Side-chain replacements in a minibinder against UPF0102 protein EYC71_09115

The target is UPF0102 protein EYC71_09115 from Gammaproteobacteria.

Target sequence: MQVMRSSGSLFENIALAHVKAQGLSLLERNFNCRFGEIDLILREGNVVVFLEVRYRKSQAFGGAMQSIGSHKRERLLKAASLFLQSRPEFARNACRFDVMAIAGSAQQPDINWQRNAFEAC

Starting binder: QYIFIDGIDVPGSEKIEMSALASLNPEKNEYEVDIYYRRKAGSLAEIKAFMEAKKDEIKKVVTEKLREKLKKEYGEKGKNIKIVIKDLN

Structure prediction before any mutation:
Amino acid sequence: MQVMRSSGSLFENIALAHVKAQGLSLLERNFNCRFGEIDLILREGNVVVFLEVRYRKSQAFGGAMQSIGSHKRERLLKAASLFLQSRPEFARNACRFDVMAIAGSAQQPDINWQRNAFEAC
Amino acid sequence: QYIFIDGIDVPGSEKIEMSALASLNPEKNEYEVDIYYRRKAGSLAEIKAFMEAKKDEIKKVVTEKLREKLKKEYGEKGKNIKIVIKDLN
């Protein structure tokens, strides 16, 4: 049995396909720095969107839309700032942070896309 | 002031695309350098282990490239500007 080798997780690919269908375009994926990793970085018009993708196999009580803790939020803000500084073409763009929770199976995903999941830029 | 550093490659770095951003700290007369990368293949754990194992070689390449850019920007006085490369861990 071969291990699948890809540049992203299956659910990251599902998330990307979903946001592209809604008119967003991909700027970067799997951006890594000392503050952590940002899953997907997208553009919606003049807004840079930092998207966290989360997966749970089932939607037991409460679901997969847990809040992002303050430590994780702080690190995401710092990583996003580094990305924006490294791309001067986006220096004046607004930005936001979204969370996409994916539940169910890859064949029948239940997608919950929360725009502006926490205070951003 | 920012200085962008692209084309950071070391033996074995084929699974990543690596760059750095140098930011001037005028109070200390130094550039603080953040390394960032995009994973093209491999697990995050595998790549983090590689980055740690190669960190001195990566810092050397980044330092060499930044020194070239500082000489172009500041001439011989660029040799007096300290370079501090932030650890990825």

Every structure and effect on binding described here is computed by a model, not measured.

The first step, Y37W/L44K/K65Q, scores far below the starting design. In the starting binder, Y37 lies on the third strand, pairing backbones with target N32 and resting against it. On the first helix, L44 only grazes target N32 and E37, and K65 has no lasting contact. The variant cannot be placed on the target with confidence, so there are no new contacts to read and no way to assign blame. The starting design remains the running best.

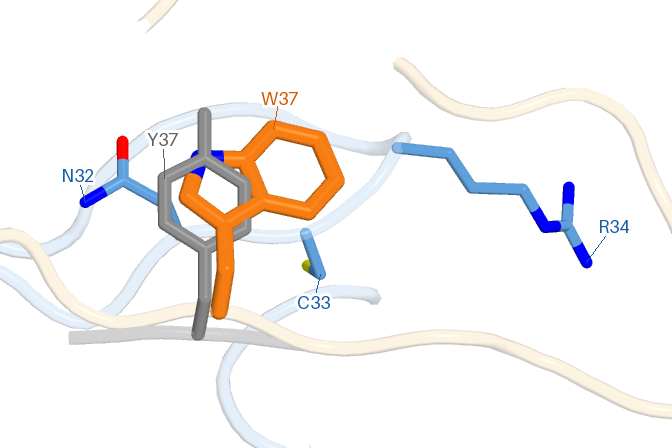
Y37W is laid onto the earlier design's pose near target N32, C33 and R34, with the old side chain gray, the new one orange and target residues blue. In every panel, a dashed line is a polar contact in that particular model; only those that persist from model to model count as bonds in the text.

E17K/Y37W/K86P is predicted to boost binding, and all three replacements are carried forward. W37 preserves the backbone hydrogen bond to target N32 and also reaches C33, plausibly through its larger ring system. Loop residue P86 leans on target R34 as the lysine did, without putting a positive charge beside an arginine. Position 17, on the second strand, stays clear of the target. Elsewhere, binder Y36 gains target L82, R38 gains F31, and R39 pairs backbones with N30, while binder F4 loses S86 and P88, and L88 loses C33. The strand pairing appears to lengthen, though no single replacement can take the credit.

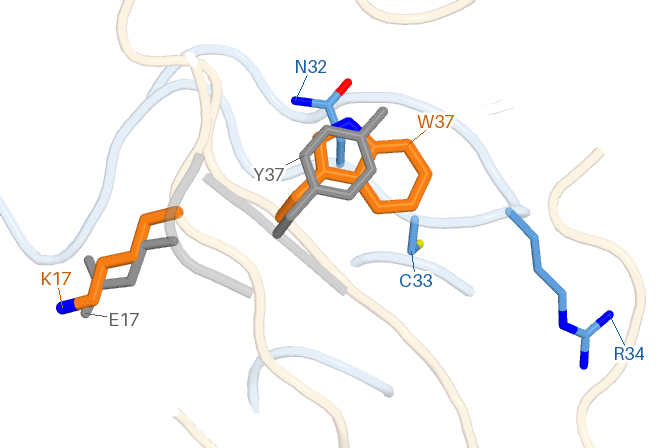
Y37W and E17K are shown with target N32, C33 and R34.

Y36V comes next and scores far below the running best. Binder Y36, on the third strand, spans target F31 and the helix residues L82 and S86. Valine reaches only F31, and binder R39 loses its backbone bond to target N30, although F4 regains S86. Valine generally suits strands, but here it seems too short to bridge the target's strand and helix.

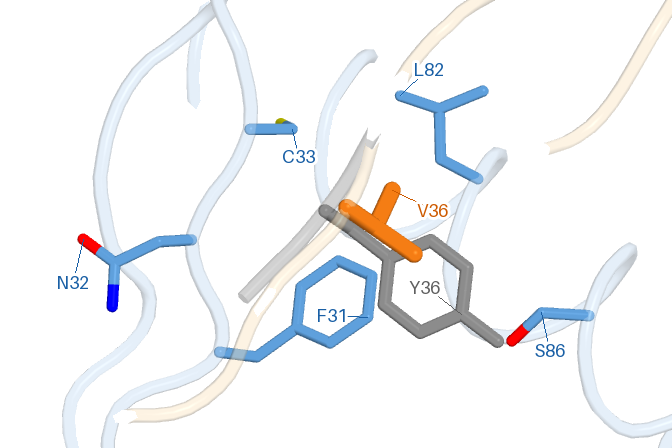
Y36V is shown with target F31, N32, C33, L82 and S86.

With R39Q, the model predicts greatly diminished binding. Further along the same strand, binder R39 lies against target N30, hydrogen-bonds to it, including backbone to backbone, and forms a salt bridge with target E37. Glutamine merely brushes N30, and the binder shifts on the target. It can still make hydrogen bonds, but probably lacks the reach and charge to anchor this end of the strand.

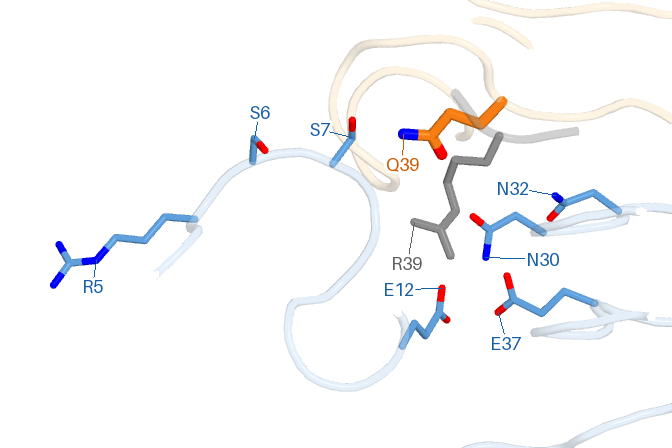
R39Q is shown with nearby target residues, including E12, N30, N32 and E37.

The step Y36D/W37Y/A41G lands far below the running best, with no reliable placement on the target. Aspartate puts a short, charged group where Y36 covered target F31, L82 and S86, a likely poor match for a largely nonpolar patch. Position 37 returns to a residue that earlier lacked the contact with target C33, and loop residue A41 had no persistent contact to lose. Their separate effects cannot be read from this step.

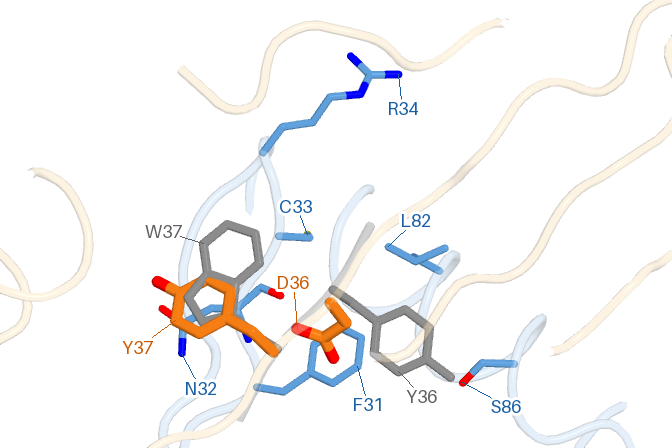
Y36D and W37Y are laid onto the earlier design's pose, with target residues including F31, N32, C33, L82 and S86.

L21Y/A41S is predicted to diminish binding sharply. Binder L21, on the second strand, sits against target L82, Q85 and S86, and tyrosine touches the same three residues. Position 41 stays out of contact as serine. The only loss is binder Y2's contact with target Q85, so the contacts say little about why the drop is so large.

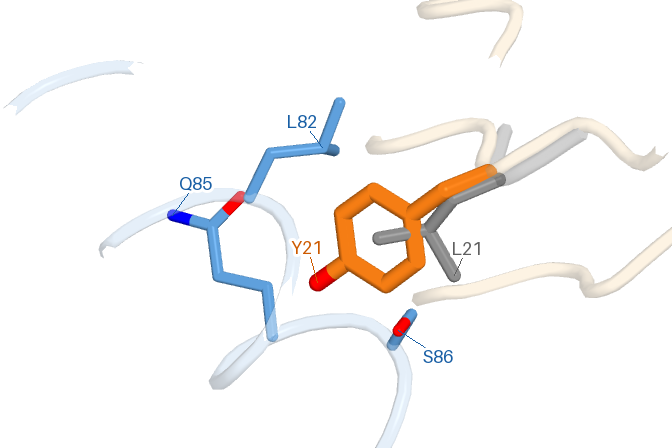
L21Y is shown with target L82, Q85 and S86.

I35V/R39G scores well below the running best, a large drop that leaves the binder's placement uncertain. Binder I35, on the third strand, only skims target N32, C33 and R34, and valine shortens it by one carbon. Glycine removes the entire side chain that met target N30 and E37 and makes the strand more flexible. Given R39Q, position 39 is the likelier cause, though I35V is not tested alone.

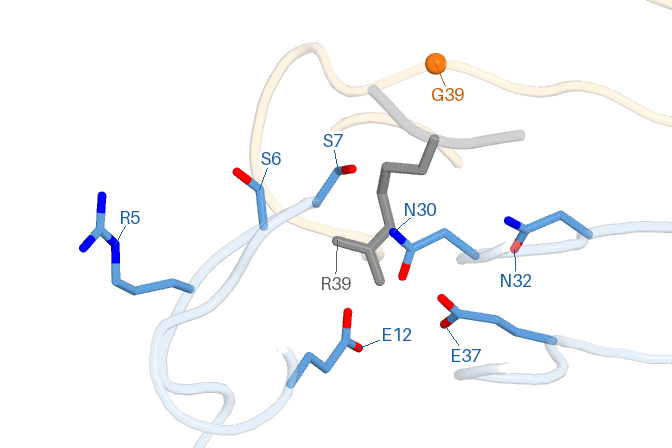
R39G is laid onto the earlier design's pose, with target residues including N30, N32 and E37.

On its own, A41G is predicted to diminish binding greatly, and the model finds no dependable bound arrangement. A41 has no lasting contact with the target, so lost contacts at this position are not the explanation. It lies in the loop between the binder's third strand and first helix, whose shape may be loosened by glycine. This result also means that the drop with Y36D/W37Y/A41G cannot simply be charged to the aspartate.

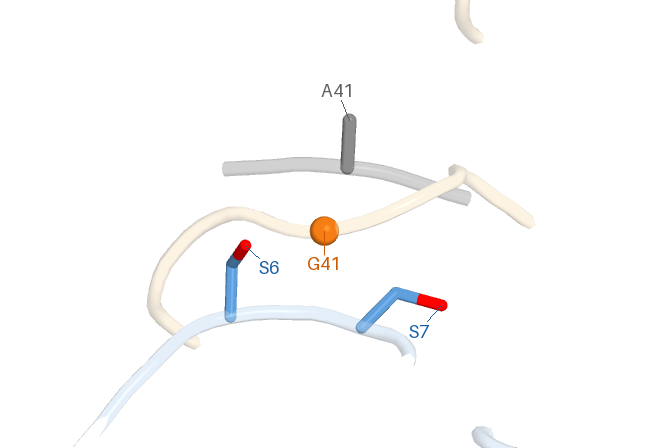
A41G is laid onto the earlier design's pose near target S6 and S7.

For L21Y/S43N, the score falls far below that of the running best. Y21 keeps leucine's contacts with target L82 and Q85 but loses S86, and loop position 43 is out of contact before and after. Binder F4 regains target S86 and P88, while Y2 again loses Q85. Two large drops with different accompanying replacements suggest that tyrosine is too bulky or too polar for this spot on the target helix, though neither step isolates it.

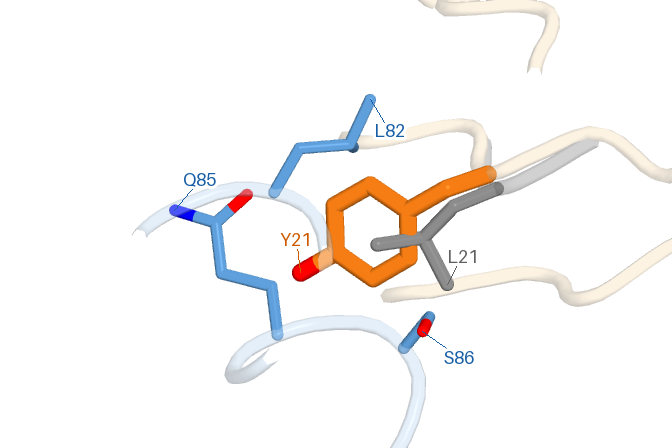
L21Y is shown beside target L82, Q85 and S86.

P11E scores above the running best and takes its place. Neither proline nor glutamate at this binder loop position makes a steady contact, and the one change at the interface is the loss of the salt bridge from binder R39 to target E37. The contacts do not explain the gain, which may come from the loop's shape or the binder's overall charge. The result also suggests that R39 offers more than its salt bridge.

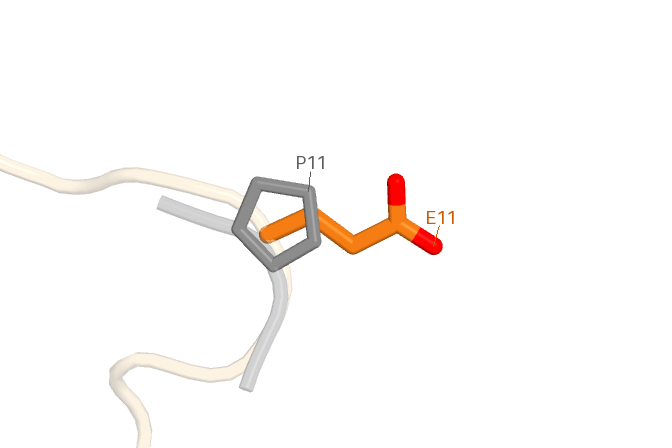
P11E is shown with no target residue close enough to be drawn.

Predicted binding is greatly diminished by W37L/R39L/K48Y, which has no trustworthy placement on the target. Leucines replace both the ring that covered target N32 and C33 and the arginine that bonded to N30. Binder K48, on the first helix, had only a faint contact with target E37. Altering both strand residues that pair backbones with the target plausibly unsettles the pairing, but the three effects cannot be separated.

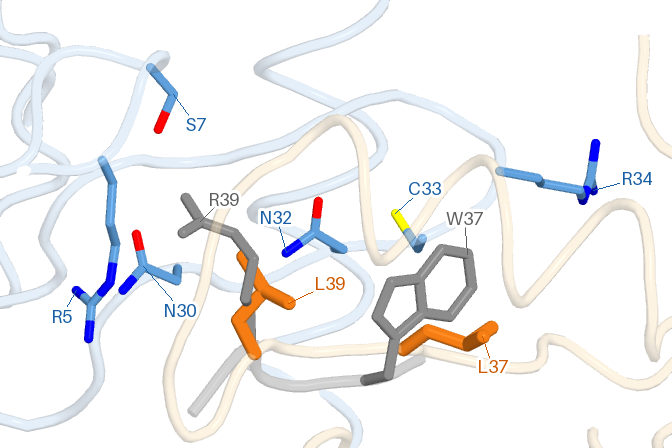
W37L and R39L are laid onto the earlier design's pose, with target residues including N30, N32, C33 and R34.

R39L/L44S scores below the running best. L39 loses arginine's hydrogen bonds to target N30 and only brushes N30 and S7. On the helix, leucine's light touch on target N32 and E37 dwindles to E37 alone with serine, and a salt bridge from binder E32 to target R34 disappears. Like glutamine, leucine appears unable to maintain the hold on N30, although L44S may share responsibility.

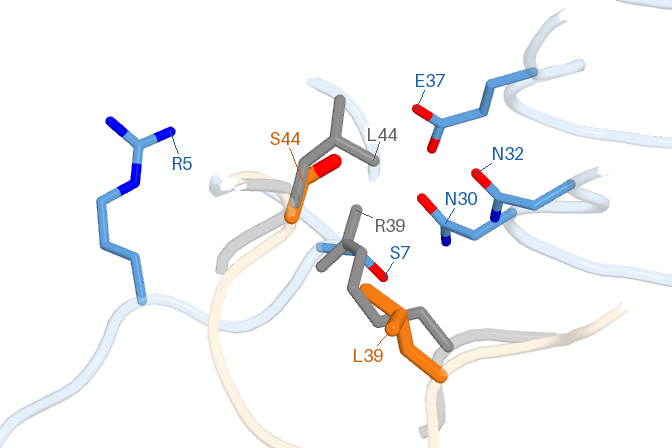
R39L and L44S are shown with target R5, S7, N30, N32 and E37.

The pair Y2N/L44K is predicted to boost binding and joins the running best. Where leucine hardly met the target, binder K44 lies against target E37 and forms salt bridges with both E37 and D39. Binder R39 also recovers its bridge to E37. Meanwhile, loop position 2 gives up its contact with target Q85, and binder L21 loses S86. A positive charge facing two acidic residues is the likeliest source of the gain, though Y2N may contribute. Both Y37W and L44K have now appeared in improved designs, which casts suspicion on K65Q in the first step, or on that particular combination.

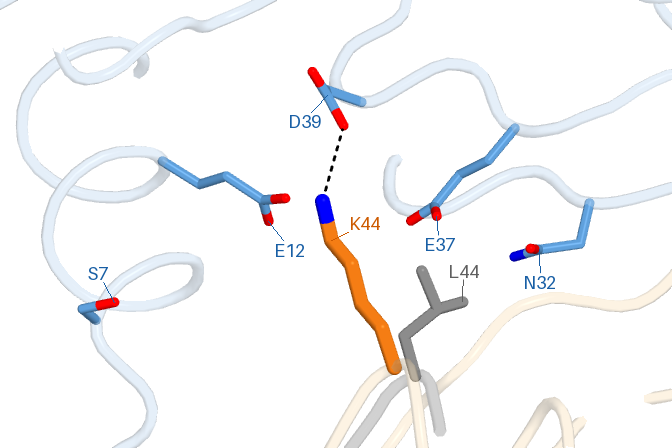
L44K is shown with target S7, E12, N32, E37 and D39.

Y36K drops the design far below the running best. Lysine is long enough to retain target F31 and S86, but it misses L82, and binder R39 loses its salt bridge to target E37. Both valine and lysine lose L82, suggesting that this patch favors the broad, uncharged face of tyrosine's ring.

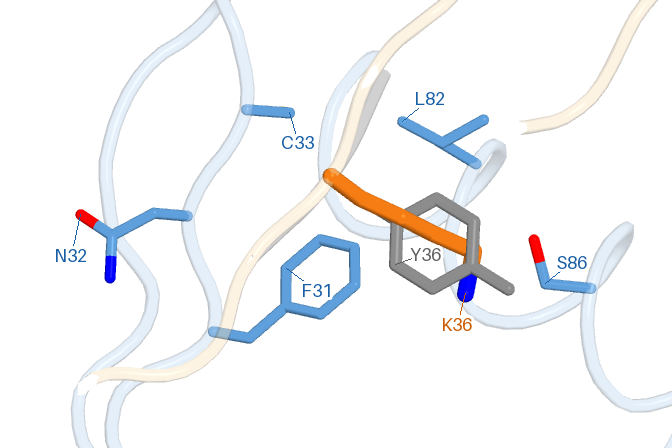
Y36K is shown with target F31, N32, C33, L82 and S86.

W37F/R67K/D87E is predicted to diminish binding. F37 keeps the backbone bond and packing with target N32 but loses C33, which binder Y36 now touches. Helix position 67 stays away from the target, and loop position 87 grazes target R34 with either acid. Phenylalanine thus resembles the original tyrosine in falling short of C33, which points toward tryptophan's larger ring as useful without proving it.

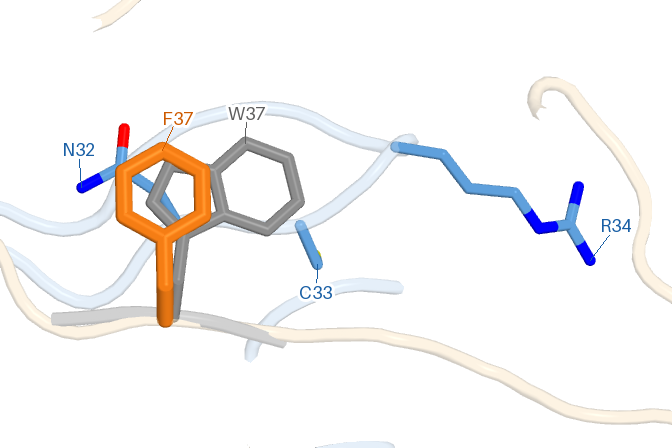
W37F is shown with target N32, C33 and R34.

F4W/Y36W/N89E scores far below the running best. On the binder's first strand, F4 rested on target S86 and P88, whereas W4 only skims Q85 and S86. W36 retains all three of tyrosine's partners, target F31, L82 and S86. At the chain's end, E89 lightly touches target R75 as well as the R34 that asparagine grazed. Binder R39 loses its hydrogen bonds to target N30 and its bridge to E37. The two larger rings may push the binder out of alignment, but their individual roles are unresolved.

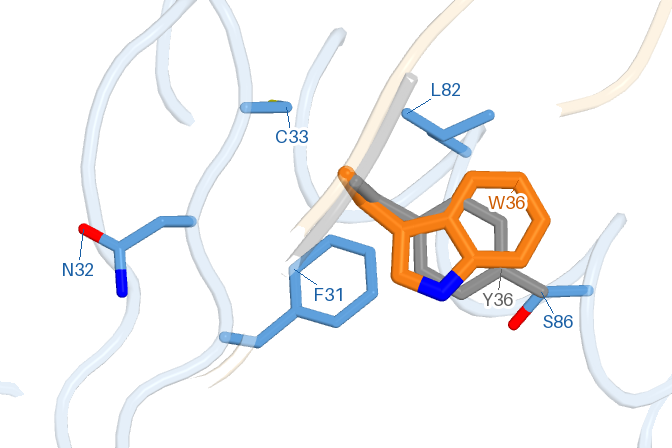
Y36W is shown with target F31, N32, C33, L82 and S86.

The best design overall comes from the Y2N/L44K step and carries Y2N/P11E/E17K/Y37W/L44K/K86P. It scores far above the starting binder, and its interface is predicted with confidence.

Final binder: QNIFIDGIDVEGSEKIKMSALASLNPEKNEYEVDIYWRRKAGSKAEIKAFMEAKKDEIKKVVTEKLREKLKKEYGEKGKNIKIVIPDLN

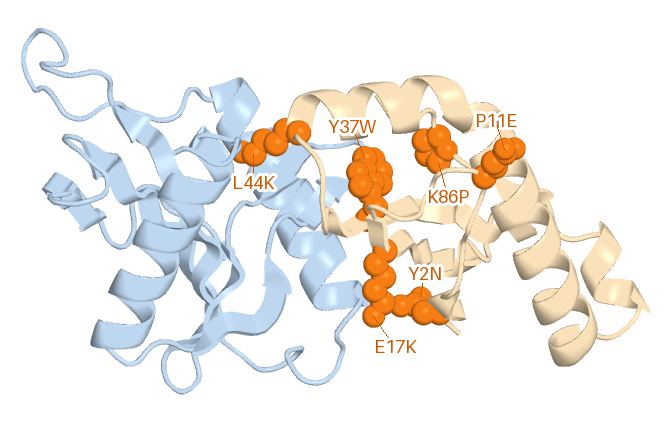
The whole final complex has the target in pale blue and the binder in pale orange, with side chains that differ from the start as orange spheres.

Against this target, the predictions favor a binder strand that pairs backbones with target N30 and N32 through positions 39 and 37. Along it, they favor tyrosine at 36 to span target F31, L82 and S86, tryptophan at 37 to cover N32 and C33, and arginine at 39 to hold N30 and reach E37. The evidence is firmest at 36 and 39, where replacements were tried alone. Binder L21 and F4 supply moderately sized nonpolar side chains against target L82, Q85, S86 and P88.

Around this core, the predictions favor complementary charges, with binder K44 facing target E37 and D39. The best model also pairs binder R38 and K40 with target E28, and binder D34 with target R34, on which P86 rests, though positions 34, 38 and 40 were never varied. Away from the interface, glutamate is favored over proline at 11. The predictions argue against valine or lysine at 36, against giving up arginine at 39, and against glycine at 41. More tentatively, they discourage smaller side chains at 37 and bulkier rings at 4, 21 and 36.